The target is the CHRD domain-containing protein from Acidobacteriota bacterium, and the binder is a 70-residue minibinder.

Target sequence: MFKRGFLITLLAIVAAGCDSKSPTAPADPNVVVFTAQLNGANEVPPITNAEANARGDARITMNLTRDGANNITGATFNFVVNLNSFPAGSVWTLAHIHEGAPGIAGPVRVNTGLTSATAITLTNGSVANQTFSNIAFNPTVNPDAVNLINQMIVNPNGFYYNVHTALNGGGAVRGPLFKLQLID

Starting binder sequence: QLDRPERRFRLSSGDQVYAIHLKLEDGRVHFVRRDKDGNEASMSADLEKFRERFTDDPAAVIFFLSLVLN

The predicted pose of the binder on its target:
């Protein structure tokens, strides 16, 4: 094992089980999986305050919806997020997928519904397997949703996952989306 | 699909492309990540401990790799 203490996080993933919609194979054409490795050095500008050593990762599942002619009409998202190495008591206020290449701060595209009113306190500076489930993303939510879904599929590097905190309102940790594909 | 002896994945974002090779051998799961420049990172785990931690979800496997190999 090469990593600091993350084994407990992996055990929690297994113990938490799967939501009813978790995909079992990346080869399903209606399921697109992304990962993101989160740190403050990726923020724009890079984080230098008390949250500078914070880290995290996100597993993002995009479940495509289609009409009778097989056209993409929207998606639902499921997020599984781990955070660590925050100062104890850090307040996680917002979480989004943003549009922006590495080094560029861009607009929110997918909102998880986390708000300051439902903020998550990281009592020990960490959280394991925090989920945001069944997040709808379609033209009702965003008129450009179908175009953005296609852009995430073909250019995941143009998008990033971002965790906002009370201390870092513009973002504390971020990472570009990597698409995971089953080859064989 | 983890029950198959070998699985291959691509993890990609722009010009960053990783080939991931997952191999089941002698009761162990072997993970290899190779970038486009040929740099490799690897680890192994007991298959039973792996299955207790993952439920045949390939995304969970890559999530695990992300935690361990970074």
């Amino acid at each position: 094992m090469f990593k600091r203490g993350f084994l407990i996080t992996l055990l929690a993933i297994v113990a938490a089980g799967c939501d009813s919609k978790s995909p079992t194979a990346p080869a399903d054409p209606n399921v697109v999986v992304f990962t993101a490795q989160l740190n403050g050095a990726n923020e724009v500008p890079p984080i230098t305050n008390a949250e500078a050593n914070a880290r995290g990762d996100a597993r993002i599942t995009m479940n495509l919806t289609r009409d009778g002619a097989n056209n993409i009409t929207g998606a639902t998202f499921n997020f599984v997020v781990n955070l660590n190495s925050f100062p104890a008591g850090s307040v996680w206020t917002l979480a989004h997928i943003h549009e922006g290449a590495p080094g560029i701060a861009g607009p929110v595209r997918v909102n998880t519904g986390l708000t300051s009113a439902t903020a998550i306190t990281l009592t020990n500076g960490s959280v394991a397997n925090q989920t945001f489930s069944n997040i709808a993303f379609n033209p009702t939510v965003n008129p450009d949703a179908v175009n953005l879904i296609n852009q995430m599929i073909v250019n995941p590097n143009g998008f990033y996952y971002n965790v906002h905190t009370a201390l870092n309102g513009g973002g504390a940790v971020r990472g570009p989306l990597f698409k995971l594909q089953l080859i064989d | 699909q983890l029950d198959r002896p070998e699985r291959r994945f691509r993890l990609s974002s722009g010009d960053q492309v990783y080939a991931i090779h997952l191999k089941l051998e002698d009761g162990r799961v072997h993970f290899v990540r190779r970038d486009k420049d040929g740099n490799e990172a690897s680890m192994s785990a007991d298959l039973e401990k792996f299955r207790e931690r993952f439920t045949d979800d390939p995304a969970a496997v890559i999530f695990f790799l992300s935690l361990v190999l970074n």

The structures described here are computed models, and whether each change strengthens, weakens or preserves binding was also judged by computation, not by experiment.

### A41T and R51K

What happens when the binder's Ala41, on strand 4, becomes threonine and Arg51, on helix 1, becomes lysine? Predicted binding is unchanged, so the starting design remains the working design. Neither original side chain has a steady contact with the target, and neither replacement gains one, although the modelled pose shifts a little. R51K also keeps the positive charge, so a small effect is unsurprising.

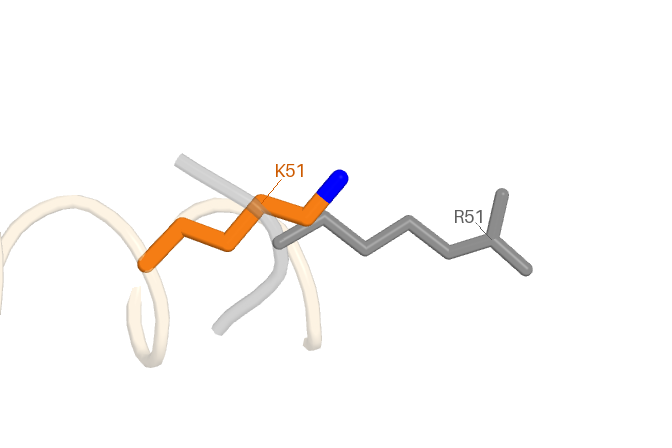
Close-up of R51K, with the old side chain in gray and the new one in orange; target residues would be blue, but none is close enough to be drawn. These views use one predicted model apiece and draw its polar contacts as dashes; the text follows the consensus of the predictions, so the two can differ.

### E6K and F64K

Can lysine serve at two binder positions at once, replacing Glu6 on strand 1 and Phe64 on helix 2? Predicted affinity stays level, and neither replacement is kept. Glu6 makes only marginal contact with the target's Asp184, and Lys6 has no steady contact at all. Phe64 starts without a target contact, while Lys64 just reaches the target's Asp57 and Asn82. Nearby, the binder's Asp57 gains a salt bridge with the target's Arg59, and its Phe63 now packs against Thr35 and Ala58. The contacts don't explain why these gains bring no predicted benefit.

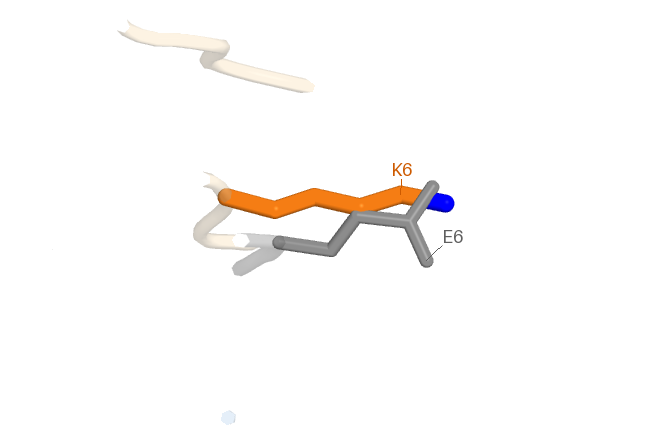
Close-up of E6K, with no target residue close enough to be drawn.

### Q1S

Does the binder's first residue, in a loop at the chain's start, matter if glutamine becomes serine? The new version is expected to be a much stronger binder, and Q1S is carried forward. Yet neither Gln1 nor Ser1 holds a steady target contact. What changes is the pose: the binder's Asp56 gains a salt bridge with the target's Arg59, Val61 now packs on Leu180, and Ile62 trades its contact with Leu180 for one with Asp57. These helix 2 changes may contribute, but the contacts don't show how a replacement at residue 1 would cause them.

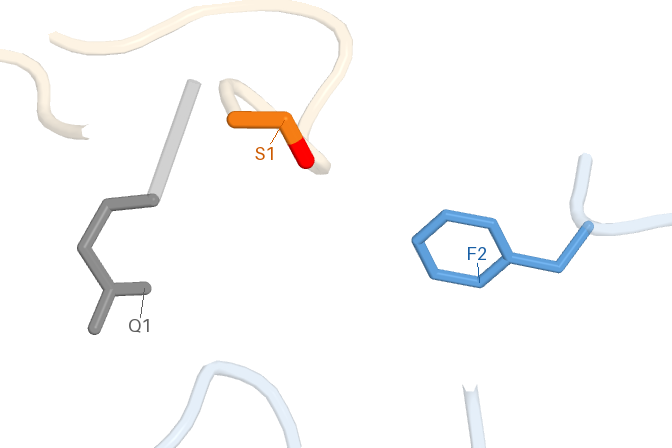
Close-up of Q1S, with the target's Phe2 drawn.

### Y18R

How does the design respond when Tyr18, on the binder's strand 2, becomes arginine? Predicted affinity falls sharply, and the working design keeps its tyrosine. Tyr18 packs against the target's Phe178, whereas Arg18 has no steady contact. The shifted pose also loses the Asp56 salt bridge with Arg59 and the packing of Pro58 on Arg59 and of Val61 on Leu180. Phe63 picks up Thr35, Ala58 and Arg59, evidently without making up the difference. A likely reason is that a charged, non-aromatic side chain is a poor substitute for tyrosine's ring beside a phenylalanine.

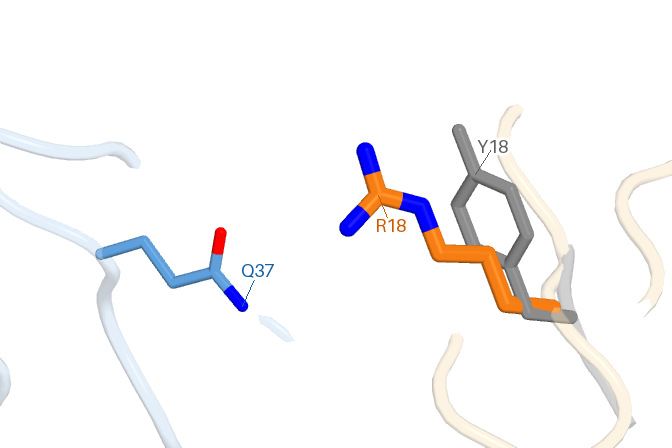
Close-up of Y18R, with the target's Gln37 drawn.

### I62R

What if Ile62, on the binder's helix 2, becomes arginine? This replacement is computed to be strongly unfavorable, so isoleucine stays. Ile62 packs on the target's Thr35, Asp57 and Arg59, and its backbone hydrogen-bonds to Gln37. In the model with Arg62, the binder sits differently on the target, and residue 62 packs on Asn82 instead. Arginine is larger than isoleucine and charged, which probably makes it a poor fit for the old site, where the target's own Arg59 would repel it.

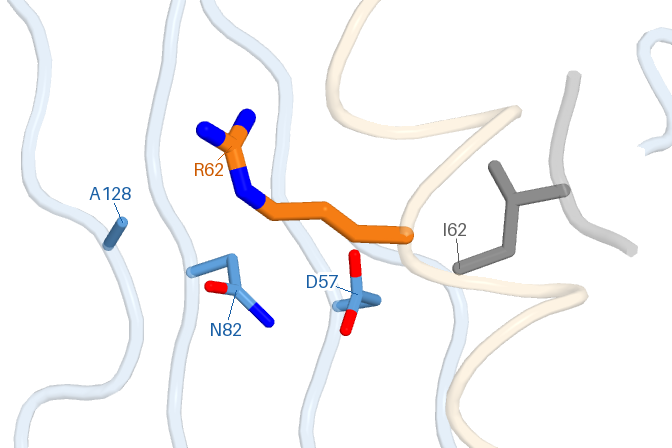
Close-up of I62R, with the target's Asp57, Asn82 and Ala128 drawn.

### R4S and S12A

Can two binder side chains be trimmed together, Arg4 in the N-terminal loop to serine and Ser12 on strand 1 to alanine? Predicted binding holds steady, and neither replacement is adopted. Arg4 has only a fleeting contact with the target's Asp184, and Ser4 has one just as slight with Pro23. At position 12 the important link is between backbones: residue 12 pairs with the target's Lys179 both before and after. Losing serine's hydroxyl leaves that pairing in place, which probably explains why S12A is tolerated here.

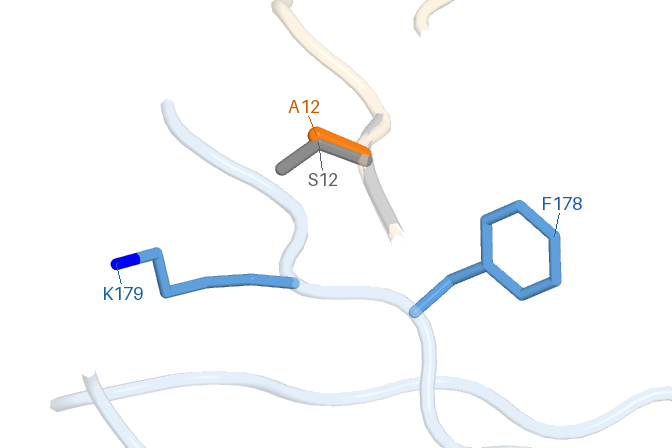
Close-up of S12A, with the target's Phe178 and Lys179 drawn.

### F50H and R51K

What do two neighboring replacements on the binder's helix 1 do, with Phe50 becoming histidine and Arg51 becoming lysine? Together they are predicted to boost binding, by a clear margin though less dramatically than Q1S, and both join the working design. None of the four side chains has a steady target contact, so the interface doesn't explain the gain. R51K made no visible difference when paired with A41T, which hints that F50H matters more. Still, neither replacement has been tried alone, so the credit belongs to the pair.

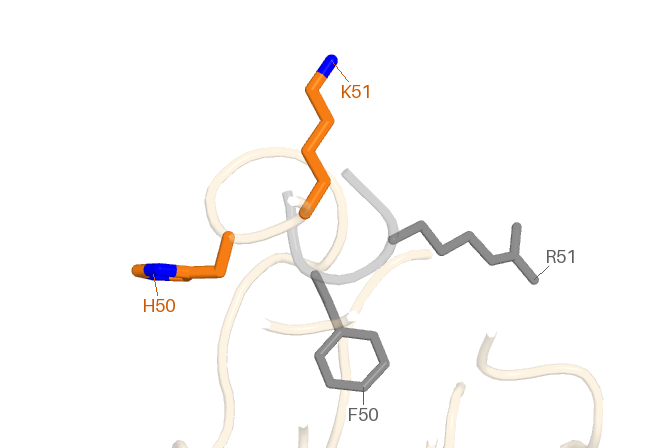
Close-up of R51K and F50H, with no target residue close enough to be drawn.

### Q16R

Would arginine do as well as glutamine at position 16, on the binder's strand 2? Predicted affinity neither rises nor falls, and Gln16 is retained. Gln16 packs on the target's Phe178; Arg16 keeps that contact and adds a hydrogen bond to Asn157. Elsewhere, the binder's Arg8 no longer packs on Asp184. The gain and the loss may roughly cancel.

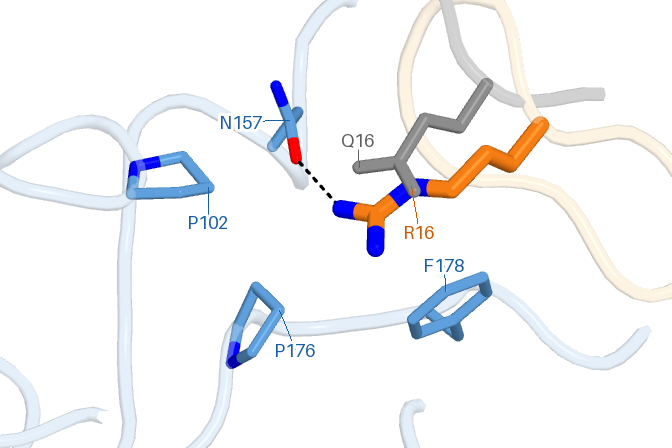
Close-up of Q16R, with the target's Pro102, Asn157, Pro176 and Phe178 drawn.

### L47R and L67H

What follows when two leucines on the binder become more polar, Leu47 on helix 1 turning into arginine and Leu67 on helix 2 into histidine? The pair is computed to be neutral, and the working design stands. Neither position has a steady target contact in either version. With the small shift in pose, the side chain of Arg7 gains a hydrogen bond to the backbone of the target's Asp184, while the backbone of Ile62 loses its bond to Gln37. This exchange fits a level result.

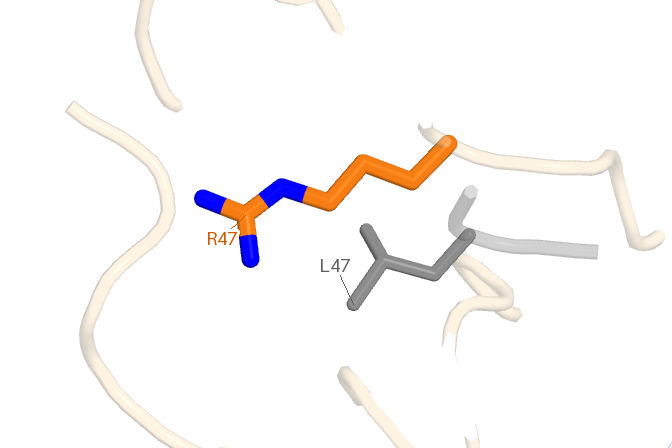
Close-up of L47R, with no target residue close enough to be drawn.

### S12T and P58E

How do a threonine at position 12, on strand 1, and a glutamate at position 58, on helix 2, perform together? Predicted binding is essentially the same, and neither is carried forward. Thr12 keeps the backbone pairing with the target's Lys179. Pro58 packs on Pro23 and Arg59; Glu58 gives up Pro23, reaches Val33 and Leu180, and forms a salt bridge with Arg59. Opposite charges make that bridge sensible, but the contacts don't reveal why it earns no predicted advantage.

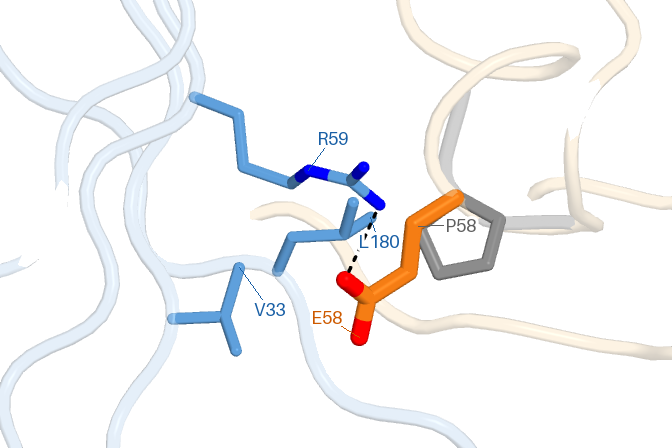
Close-up of P58E, with the target's Val33, Arg59 and Leu180 drawn.

### N39R and L47R

Do two added arginines on the binder, one replacing Asn39 on strand 4 and the other Leu47 on helix 1, alter the outlook? They are expected to leave affinity where it was, and the working design is unchanged. Neither position has a steady target contact before or after. The pose moves slightly and Arg8 stops packing on the target's Asp184, a loss that seems too small to register.

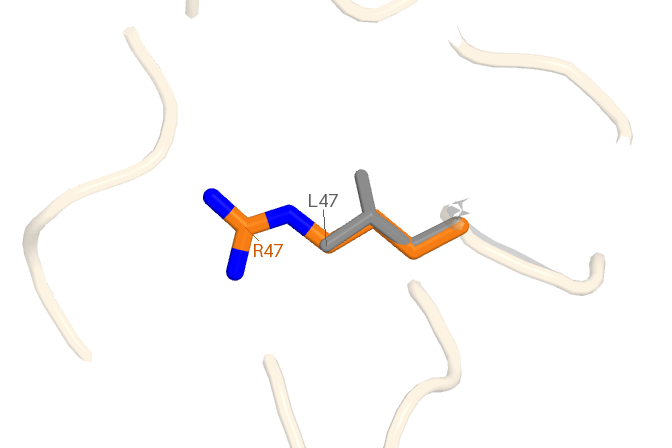
Close-up of L47R, with no target residue close enough to be drawn.

### S12T

What does threonine do at position 12 when it is the only replacement? It is predicted to match the working design, which keeps Ser12. Threonine adds a little bulk but retains the hydroxyl, and the backbone pairing with the target's Lys179 survives. That preserved pairing is the likeliest reason for the level result.

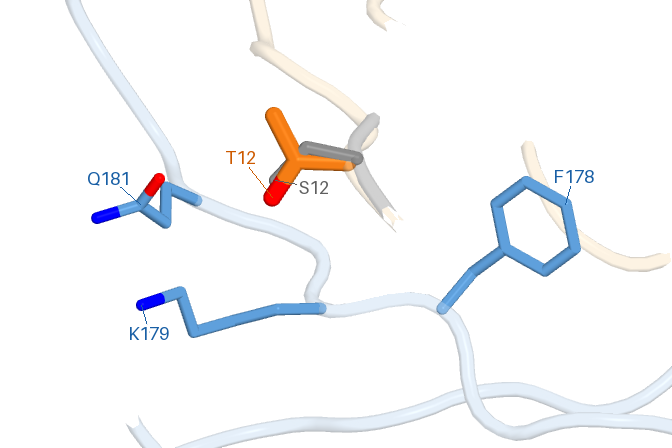
Close-up of S12T, with the target's Phe178, Lys179 and Gln181 drawn.

### F9R and P58A

What if Phe9, on the binder's strand 1, becomes arginine while Pro58, on helix 2, becomes alanine? The double replacement is expected to be a far weaker binder, and both are dropped. Phe9 packs on the target's Leu180, Gln181 and Leu182, and Pro58 on Pro23 and Arg59. For the new version, the model no longer places the binder reliably, so its contacts can't be read. Swapping a large aromatic for a charged side chain beside two leucines is a plausible cause, but P58A came along too, and the two effects can't be separated.

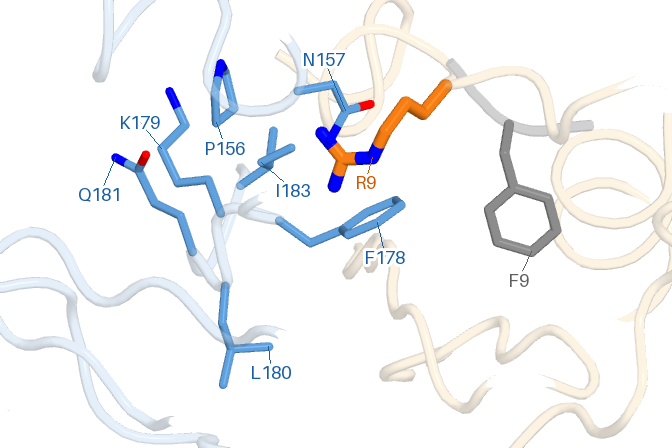
Close-up of F9R, with the target's Pro156, Asn157, Phe178, Lys179, Leu180, Gln181 and Ile183 drawn.

### L47R and E52D

Can helix 1 of the binder take arginine in place of Leu47 and aspartate in place of Glu52? Predicted affinity is unaffected, and neither replacement is kept. Residue 47 has no steady target contact either way. Residue 52 hydrogen-bonds to the target's Asn129 through its backbone, and this bond persists with the shorter side chain. Aspartate also preserves the negative charge, so little is disturbed.

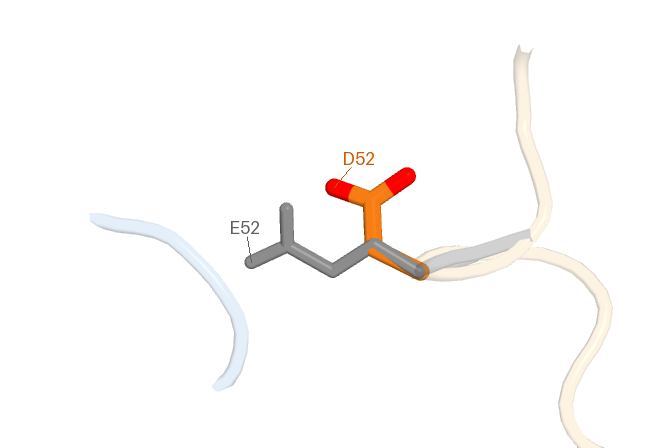
Close-up of E52D, with no target residue close enough to be drawn.

### N39R

Does arginine at position 39, on the binder's strand 4, have an effect by itself? The computed answer is no detectable change, and Asn39 stays. Neither side chain has a steady contact with the target, and the pose shifts only modestly. The added positive charge probably sits too far from the target to count for much.

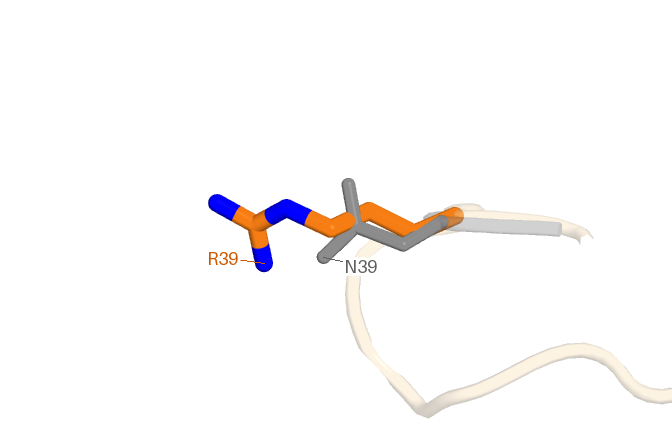
Close-up of N39R, with no target residue close enough to be drawn.

### L47R

And what of arginine at position 47, on helix 1, tested alone? Predicted binding is again level, so Leu47 remains. Residue 47 has no steady target contact in either form. As in the step that paired it with N39R, the binder's Arg8 ceases to pack on the target's Asp184, apparently at little predicted cost.

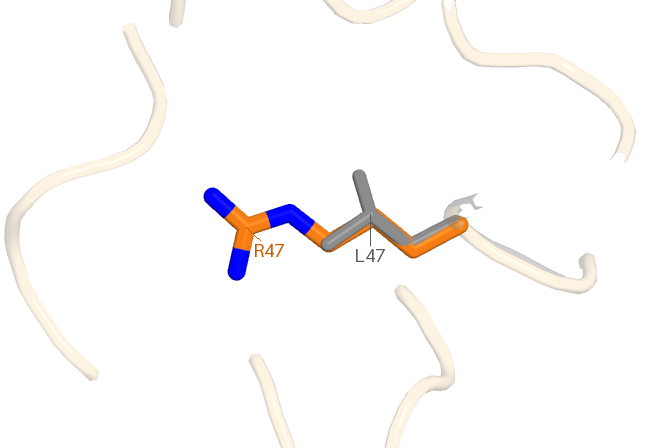
Close-up of L47R, with no target residue close enough to be drawn.

### N39R and A41T

Do two replacements on the binder's strand 4, Asn39 to arginine and Ala41 to threonine, achieve something together? The pair is computed to be neither favorable nor unfavorable, and the working design holds. Both positions lack steady target contacts before and after, which fits the flat result.

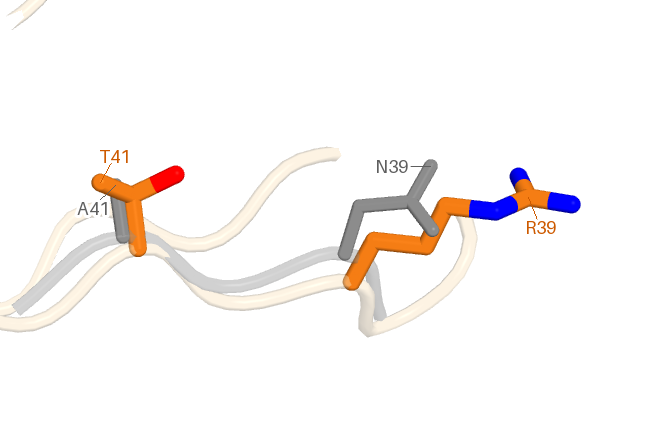
Close-up of N39R and A41T, with no target residue close enough to be drawn.

### A41T

Does threonine at position 41, on strand 4, make a difference alone? Predicted affinity is preserved, and Ala41 stays. Neither the small alanine nor the slightly larger, more polar threonine has a steady target contact, so the interface offers no reason to expect a change.

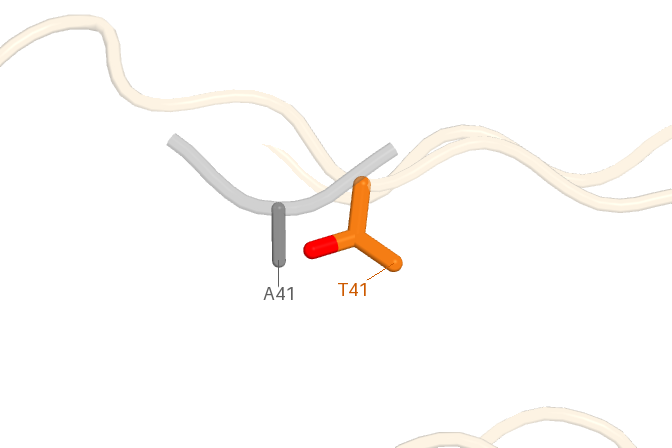
Close-up of A41T, with no target residue close enough to be drawn.

### The best design

The best design overall carries Q1S, F50H and R51K, and is predicted to bind far more strongly than the starting one.

Final binder sequence: SLDRPERRFRLSSGDQVYAIHLKLEDGRVHFVRRDKDGNEASMSADLEKHKERFTDDPAAVIFFLSLVLN

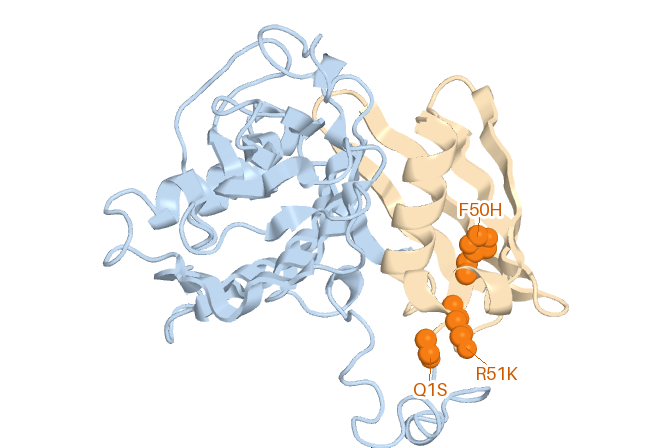
The whole final complex, with the target in pale blue, the binder in pale orange, and the side chains that differ from the start as orange spheres.

### What this target wants from a binder

The predictions favor a strand laid along the target's 179–184 stretch. Binder residues 8, 10 and 12 pair there through their backbones, so position 12 accepts serine or threonine, and alanine also passed in a paired step. Phe9 and Leu11 add greasy packing around Leu180. Keeping an aromatic at 9 looks prudent, though F9R was tested only alongside P58A.

Position 18 favors tyrosine against the target's Phe178, and arginine there is predicted to be costly. Position 16 is more forgiving: glutamine and arginine both pack on Phe178.

On helix 2, position 62 favors isoleucine, near the target's Thr35, Asp57 and Arg59; avoid arginine. Val61 packs on Leu180, while Leu65 and Leu69 pack on Gln37. Around them, charges find partners: the binder's Arg8 with Asp184, Arg53 with Asp57, and Asp56 with Arg59. Position 58 can probably take glutamate as well as proline.

Positions 39, 41 and 47 touch nothing steadily, and the replacements tried there are predicted to be neutral. Distance from the target is no guarantee of neutrality, however: the predicted gains came from Q1S and from the F50H and R51K pair, all away from steady contacts, for reasons the contacts leave open.